# Side-chain substitutions in a minibinder against a bacterial acetyltransferase

Target acetyltransferase: MSLDCRLVDVNSDIFTDILRLNSEVFPSNELVAPINLSNNIYANDENLSIFSFYNDNEFVGYSAIYSYENISYLAFLAVCVKYQGRGFGGLILEILKSNFSQIVLEIESLDPKATDYLQRVKRSKFYNNHGFKDSGYKISYCKMTYSIYSNFEFDSKQFIDMFNLFKSKNYFDFKFE

Starting 71-residue minibinder: MSDSILTKQAIFQIMGITFDLRELGVPEETVKKIADELEDEMLEAREQGKLKEYLKYLIKLKQKVKEKLNQ

The predicted pose of the binder on its target:
Amino acid sequence: MSLDCRLVDVNSDIFTDILRLNSEVFPSNELVAPINLSNNIYANDENLSIFSFYNDNEFVGYSAIYSYENISYLAFLAVCVKYQGRGFGGLILEILKSNFSQIVLEIESLDPKATDYLQRVKRSKFYNNHGFKDSGYKISYCKMTYSIYSNFEFDSKQFIDMFNLFKSKNYFDFKFE
Amino acid sequence: MSDSILTKQAIFQIMGITFDLRELGVPEETVKKIADELEDEMLEAREQGKLKEYLKYLIKLKQKVKEKLNQ
Repeated sequence: MSLDCRLVDVNSDIFTDILRLNSEVFPSNELVAPINLSNNIYANDENLSIFSFYNDNEFVGYSAIYSYENISYLAFLAVCVKYQGRGFGGLILEILKSNFSQIVLEIESLDPKATDYLQRVKRSKFYNNHGFKDSGYKISYCKMTYSIYSNFEFDSKQFIDMFNLFKSKNYFDFKFE
Repeated sequence: MSDSILTKQAIFQIMGITFDLRELGVPEETVKKIADELEDEMLEAREQGKLKEYLKYLIKLKQKVKEKLNQ
């Protein structure tokens, strides 16, 4: 079954679906608007695209893509709890790959001492199964360390330039290694 | 809900709080100390299985900072 992919407009019914996903993550009286998510890390909204995904008109999840030159940074991918573990995350990722040729993302680095190590391994395998490879580089910020994955020959200079743009607009520090 | 998603959302809230504090004119050294403390608390909450509760706190804190910015 293919998913219907829609670009989110904050004044549309699609925005309501994203608010509903956020309430599944948080209690119903605690909402995080997609705009707040976009305004804190990324330069401005014109380069950030938020996509929503539907199975037979039922909301499945959403993703955030930041376009920088020839690369597409997958900043966020979320699947409704109801649809988790049913392959919809993979289907979303394949749709994104059909619309964006060069995708880069980060996931929490494998750490055998982490209490969620097995979950991190599963997440790594998920991206490997969809054509993403660990670049061998890491980025750290806010006391978290992430491994950078891409489905193309990774250009570390371009990625660092993108993050320097984020730093200049949001005043956060990061370490690339 | 995975801790990975909740952690990323908490990071977004912390970055929003620090951005608004800078807009209020809070000195950079102070903003960095606040960010460091919030990040430590986030990691502690994650270890204790209380990340959802901590994220609620961050959302309320960001609202309070935003309210001051709009005054």

Binder helix 1 lies against a largely hydrophobic target surface that includes Ile41, Phe76, Tyr141, Met144 and Tyr171. Helix 2 meets the target's charged Lys143, Glu108 and Asp116, and helix 3 lies near its Phe26. All structures and binding effects are computed estimates that await experimental confirmation. Each design modifies the best so far, called the incumbent.

## G16H+K56V

For G16H+K56V, we expect binding on par with the starting design. His16 adds a side chain to helix 1 and reaches the target's Asn40, while Val56 in helix 3 loses the lysine's contact with target Pro27. These effects may cancel or both be minor, and neither substitution is kept.

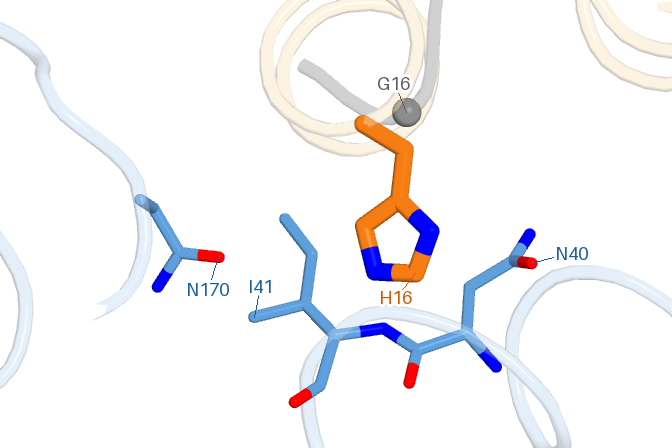
G16H near target Asn40, Ile41 and Asn170, with the old side chain gray, the new one orange and target residues blue. Each close-up shows one of several predicted models, with close polar atoms joined by dashes; the text follows the consensus of the predictions, so the two can differ.

## Q9L+K56I

With Q9L+K56I, the modelled binder appears to hold the target about as tightly. In helix 1, Leu9 retains the glutamine's contact with target Phe76 but leaves Phe26, which the binder's Ile56 now touches instead of Pro27. Contacts are mostly redistributed, and the incumbent stands.

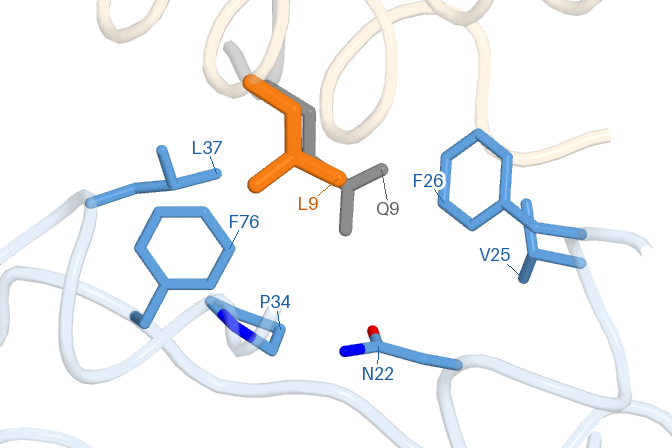
Q9L with target Val25, Phe26, Leu37 and Phe76.

## I11F+R46K

The predicted affinity of I11F+R46K trails the incumbent's by a wide margin. Lys46 in helix 2 preserves the arginine's salt bridges to target Glu108 and Asp116. In helix 1, Phe11 still meets target Tyr141 and Cys142, but both it and the binder's Thr7 lose Met144. A poorly fitting ring is the likelier cause, although R46K may contribute.

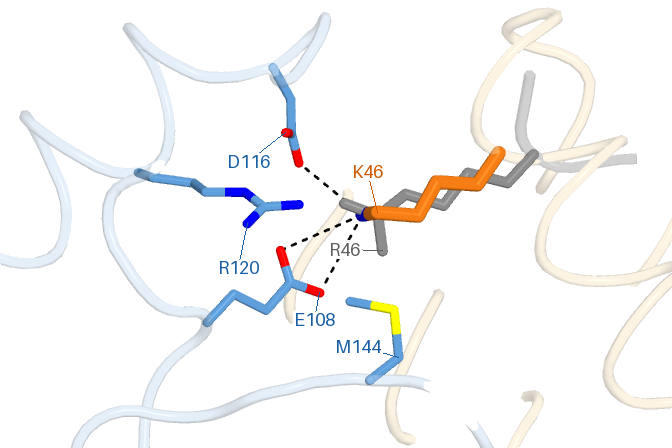
R46K with target Glu108, Asp116, Arg120 and Met144.

## E39Y+L43F

Introducing E39Y+L43F into helix 2 sharply decreases predicted affinity. Tyr39 touches target Cys142 and Lys143 as the glutamate does, while residue 43 shifts from Lys143 to Met144. Removing an acid near the lysine or crowding this loop with rings could be costly, but the contacts do not settle the cause.

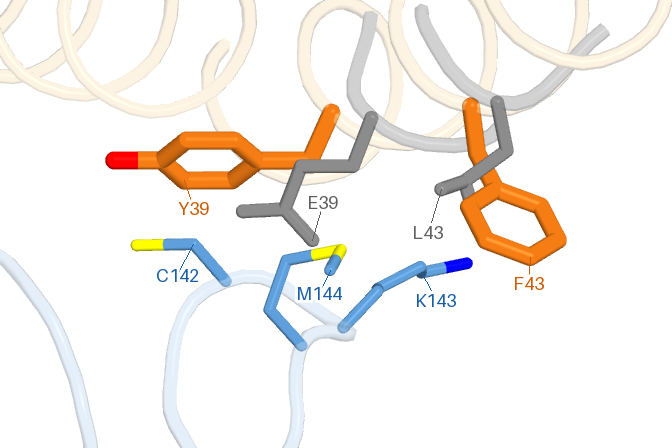
E39Y+L43F with target Cys142, Lys143 and Met144.

## K52E+K62R

K52E+K62R moves predicted binding in neither direction. In helix 3, residue 52 trades a glancing contact with target Val25 for packing against Asn29, and Arg62 turns a marginal approach to target Asn40 into a hydrogen bond. Such polar contacts may gain little over contact with water, and the pair is dropped.

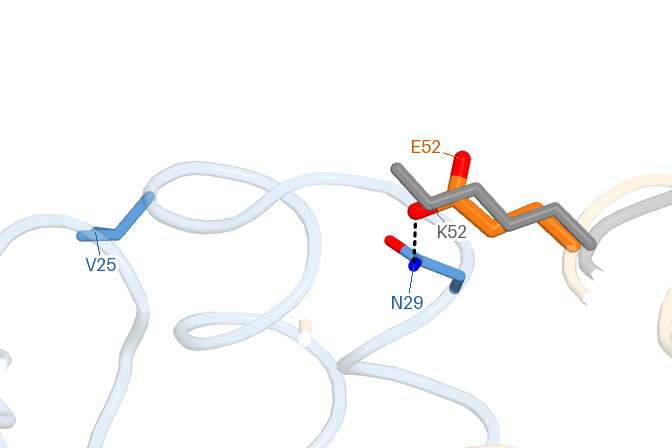
K52E with target Val25 and Asn29.

## Q9L+F12W

We expect Q9L+F12W to bind more strongly than the incumbent, which it replaces. Leu9 exchanges target Phe26 for Ala33 and keeps Phe76. Whereas the binder's Phe12 touches target Leu37 and Ile41, Trp12 spans Ile41, Tyr42, Ala75 and Phe76.

The larger indole plausibly fills this hydrophobic patch more completely. Q9L brings no gain alongside K56I, which points toward the tryptophan, though the two substitutions may cooperate.

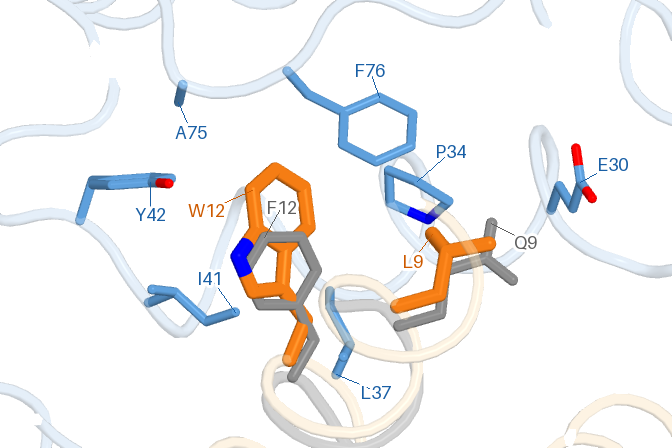
Q9L+F12W with target Leu37, Ile41, Tyr42, Ala75 and Phe76.

## L9F+D40N

With L9F+D40N, the binder appears in the model to bind just as tightly. Phe9 adds target Tyr62 to the leucine's contacts, while Asn40 in binder helix 2 stays against target Lys143 without the aspartate's salt bridge. Position 9 seems to have room for a ring, but the incumbent is retained.

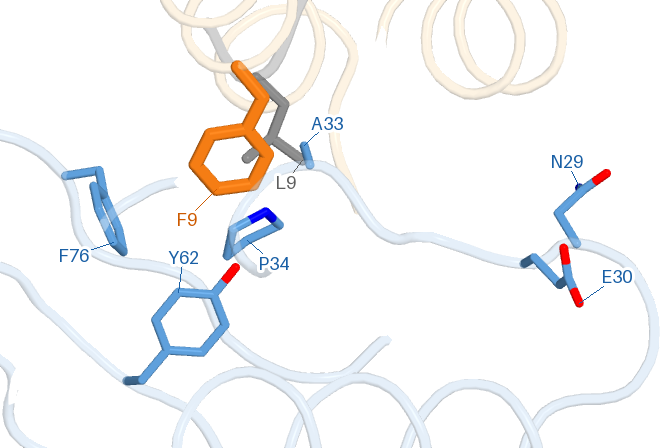
L9F with target Ala33, Tyr62 and Phe76.

## I11L+E28D

The computed affinity of I11L+E28D falls far below the incumbent's. Binder residue 28, in helix 2, has no persistent target contact as either acid. Leu11 keeps target Cys142 but loses Tyr141 and Met144, and the binder's Arg22 loses its hydrogen bond to the backbone of target Tyr171. Leucine matches isoleucine in size but branches farther from the backbone, suggesting that shape matters here as well as hydrophobicity.

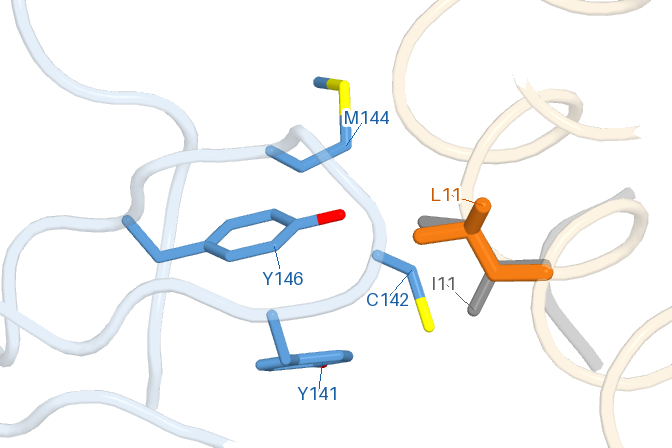
I11L with target Tyr141, Cys142, Met144 and Tyr146.

## S2D+R22L

Introducing S2D+R22L leaves predicted affinity essentially unchanged, so the incumbent stays. Residue 2, in the binder's N-terminal loop, makes no lasting contact before or after. Leu22 in helix 1 cannot form the arginine's hydrogen bond but still rests on target Tyr171, which binder Thr18 and Glu28 now also touch. That bond appears dispensable, perhaps because packing compensates.

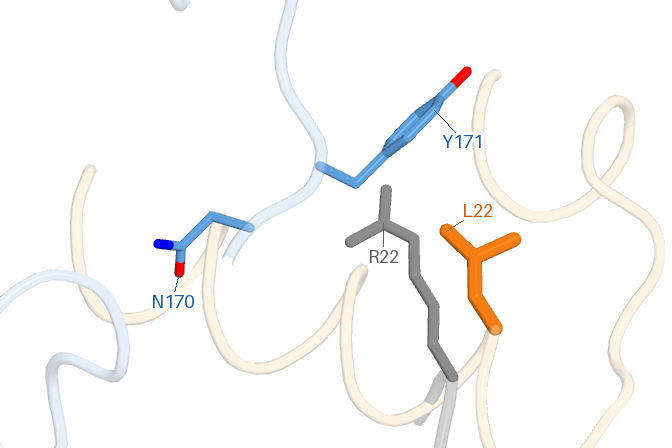
R22L with target Asn170 and Tyr171.

## I11T+L43T

For I11T+L43T, predicted binding moves steeply downward. Thr11 retains isoleucine's β-branching and its contacts with target Tyr141 and Cys142, yet this shorter, polar residue misses Met144. The binder's Thr43 also loses the leucine's contact with target Lys143. Either loss could be responsible, but Met144 slips away from position 11 just as it does with phenylalanine and leucine.

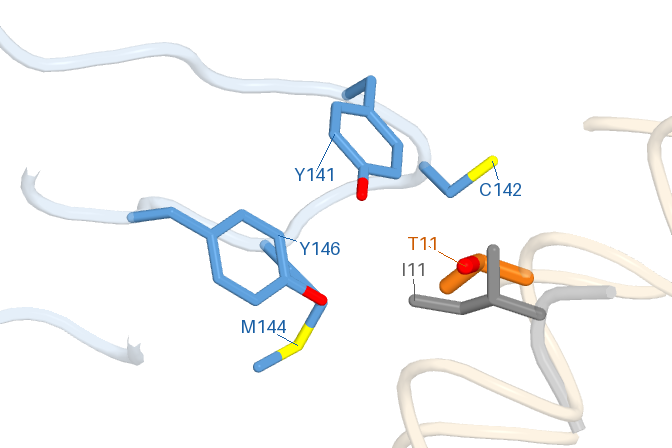
I11T with target Tyr141, Cys142, Met144 and Tyr146.

## I5S+M15I

For I5S+M15I, we expect stronger binding, and this design becomes the incumbent. Both positions lie in helix 1. Ser5 settles against target Phe76, which the isoleucine only grazes. In the preceding incumbent, Met15 touches target Tyr141 and Phe172; Ile15 keeps Phe172 and exchanges Tyr141 for Ile41, Cys142 and Asn170. The binder's Phe19 also gains target Asn170.

A compact, branched side chain may fit here better than flexible methionine, and a small residue at position 5 may let the helix seat closer. Their contributions cannot be separated.

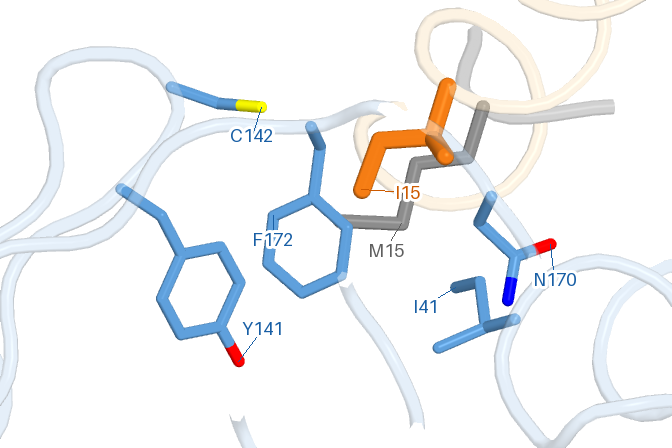
M15I with target Ile41, Tyr141, Cys142, Asn170 and Phe172.

## D36N+D40N

With D36N+D40N, predicted binding appears about as tight as before. Both helix 2 aspartates give up salt bridges to target Lys143, but the binder's Asn36 hydrogen-bonds to that lysine and its Asn40 lies against it. Neutral polar partners seem sufficient, at least with binder Glu39 still nearby. The incumbent keeps its aspartates.

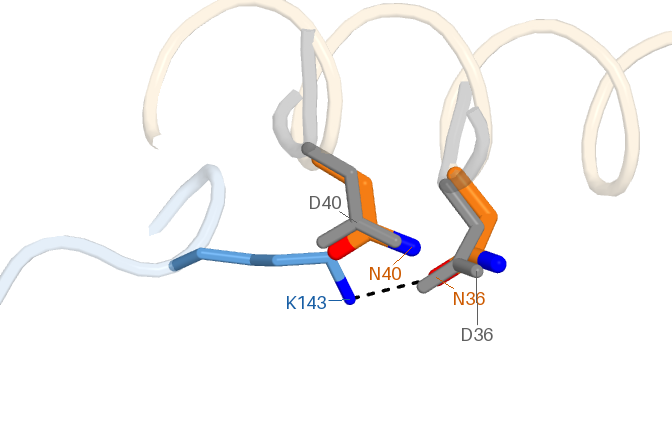
D36N+D40N with target Lys143.

## F19L+M42V

The predicted affinity of F19L+M42V trails the incumbent's. In helix 1, Leu19 retains target Tyr171 but loses the phenylalanine's contact with Asn170. In helix 2, Val42 loses the methionine's faint contacts with target Cys142 and Met144. Both side chains shrink, so reduced packing is a reasonable explanation.

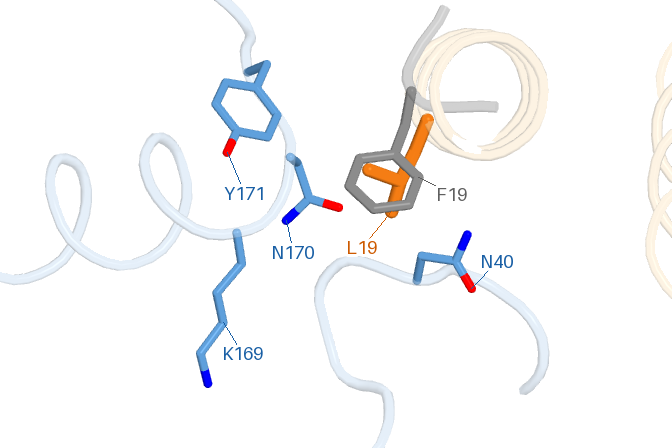
F19L with target Lys169, Asn170 and Tyr171.

## E47H+K52Q

Introducing E47H+K52Q has no clear effect on computed affinity, and the incumbent remains. His47 in helix 2 loses the glutamate's marginal contact with target Thr115. Gln52 only brushes target Val25 and Pro27, whereas the lysine rests on Val25. Both binder positions appear peripheral.

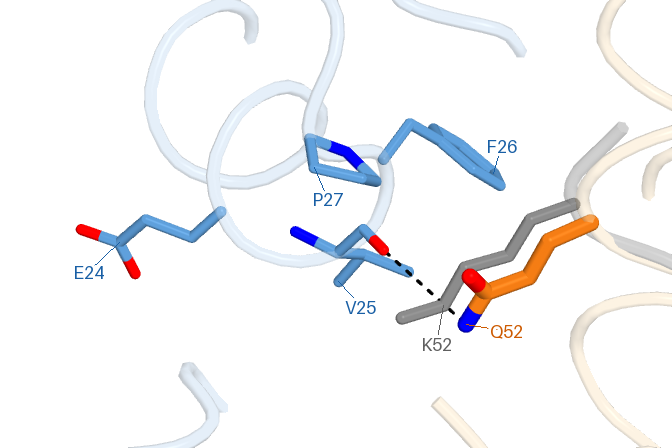
K52Q with target Val25, Phe26 and Pro27.

## I15V+K60M

I15V+K60M shifts predicted binding downward. Val15, one carbon smaller than isoleucine, holds target Ile41 and Phe172 but no longer reaches Cys142 or Asn170. Met60 in binder helix 3 forfeits the lysine's salt bridge to target Glu30. Looser packing, the lost charge pair or both could account for the decline.

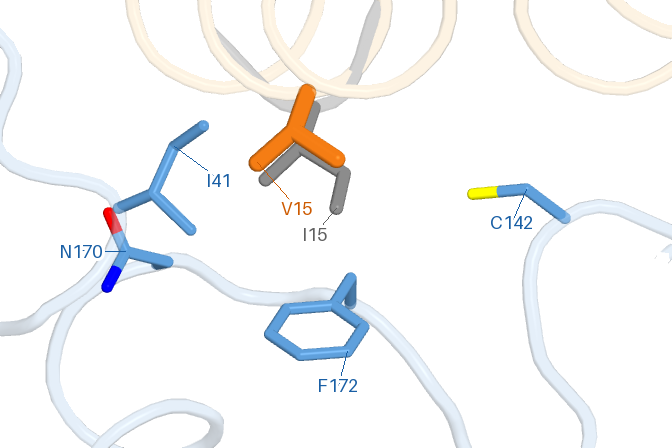
I15V with target Ile41, Cys142, Asn170 and Phe172.

## K8A+I11W

For K8A+I11W, we expect much weaker binding than the incumbent's. The model cannot place this binder reliably, so its contacts are unknown. Ala8 removes a helix 1 lysine that lies along target Phe76 and Tyr146 and pairs with Glu106. Trp11 brings a bulky ring to the site at target Tyr141, Cys142 and Met144, where it may not fit.

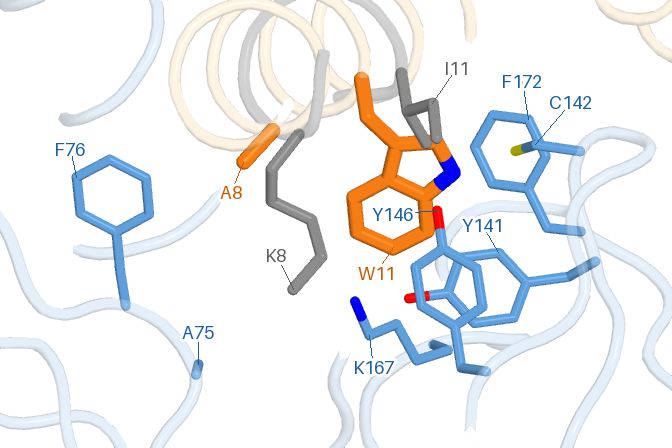
K8A+I11W with target Phe76, Tyr141, Cys142 and Tyr146.

## Final design

The best design is I5S+Q9L+F12W+M15I. It has a confidently modelled interface and is predicted to bind more strongly than the starting design.

Final sequence: MSDSSLTKLAIWQIIGITFDLRELGVPEETVKKIADELEDEMLEAREQGKLKEYLKYLIKLKQKVKEKLNQ

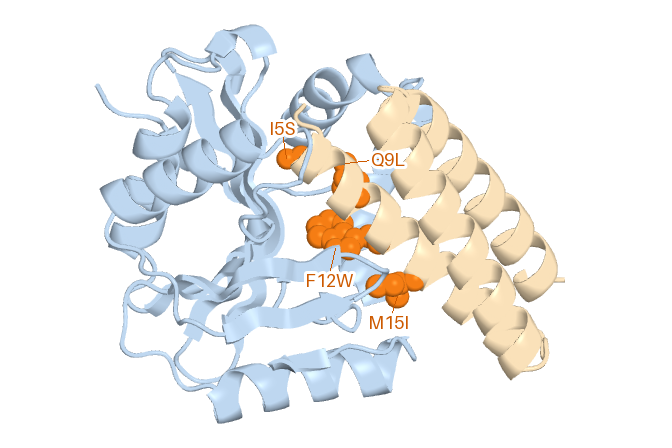
The final complex, with the target pale blue, the binder pale orange and side chains that differ from the start as orange spheres.

## What the target favors

The predictions favor close hydrophobic packing along binder helix 1. Ile11 fits against target Tyr141, Cys142 and Met144; every design replacing it fares far worse, although each carries a second substitution. Trp12 covers target Leu37, Ile41, Ala75 and Phe76 in the final model, while Ile15 reaches Ile41, Cys142, Asn170 and Phe172. Binder Phe19 extends this face to target Tyr171. Around target Phe76, the favored combination has a small Ser5, a hydrophobic residue at 9, and Lys8, which also pairs with target Glu106.

Polar positions are often more permissive: binder residues 36 and 40 accept neutral amides, and 52 accepts either charge. Binder Arg46 and Lys60 complement target acids, though their individual value is unresolved. The predictions argue against reshaping position 11, shrinking 15 or 19, and replacing the Glu39 and Leu43 pair beside target Lys143 with aromatic rings.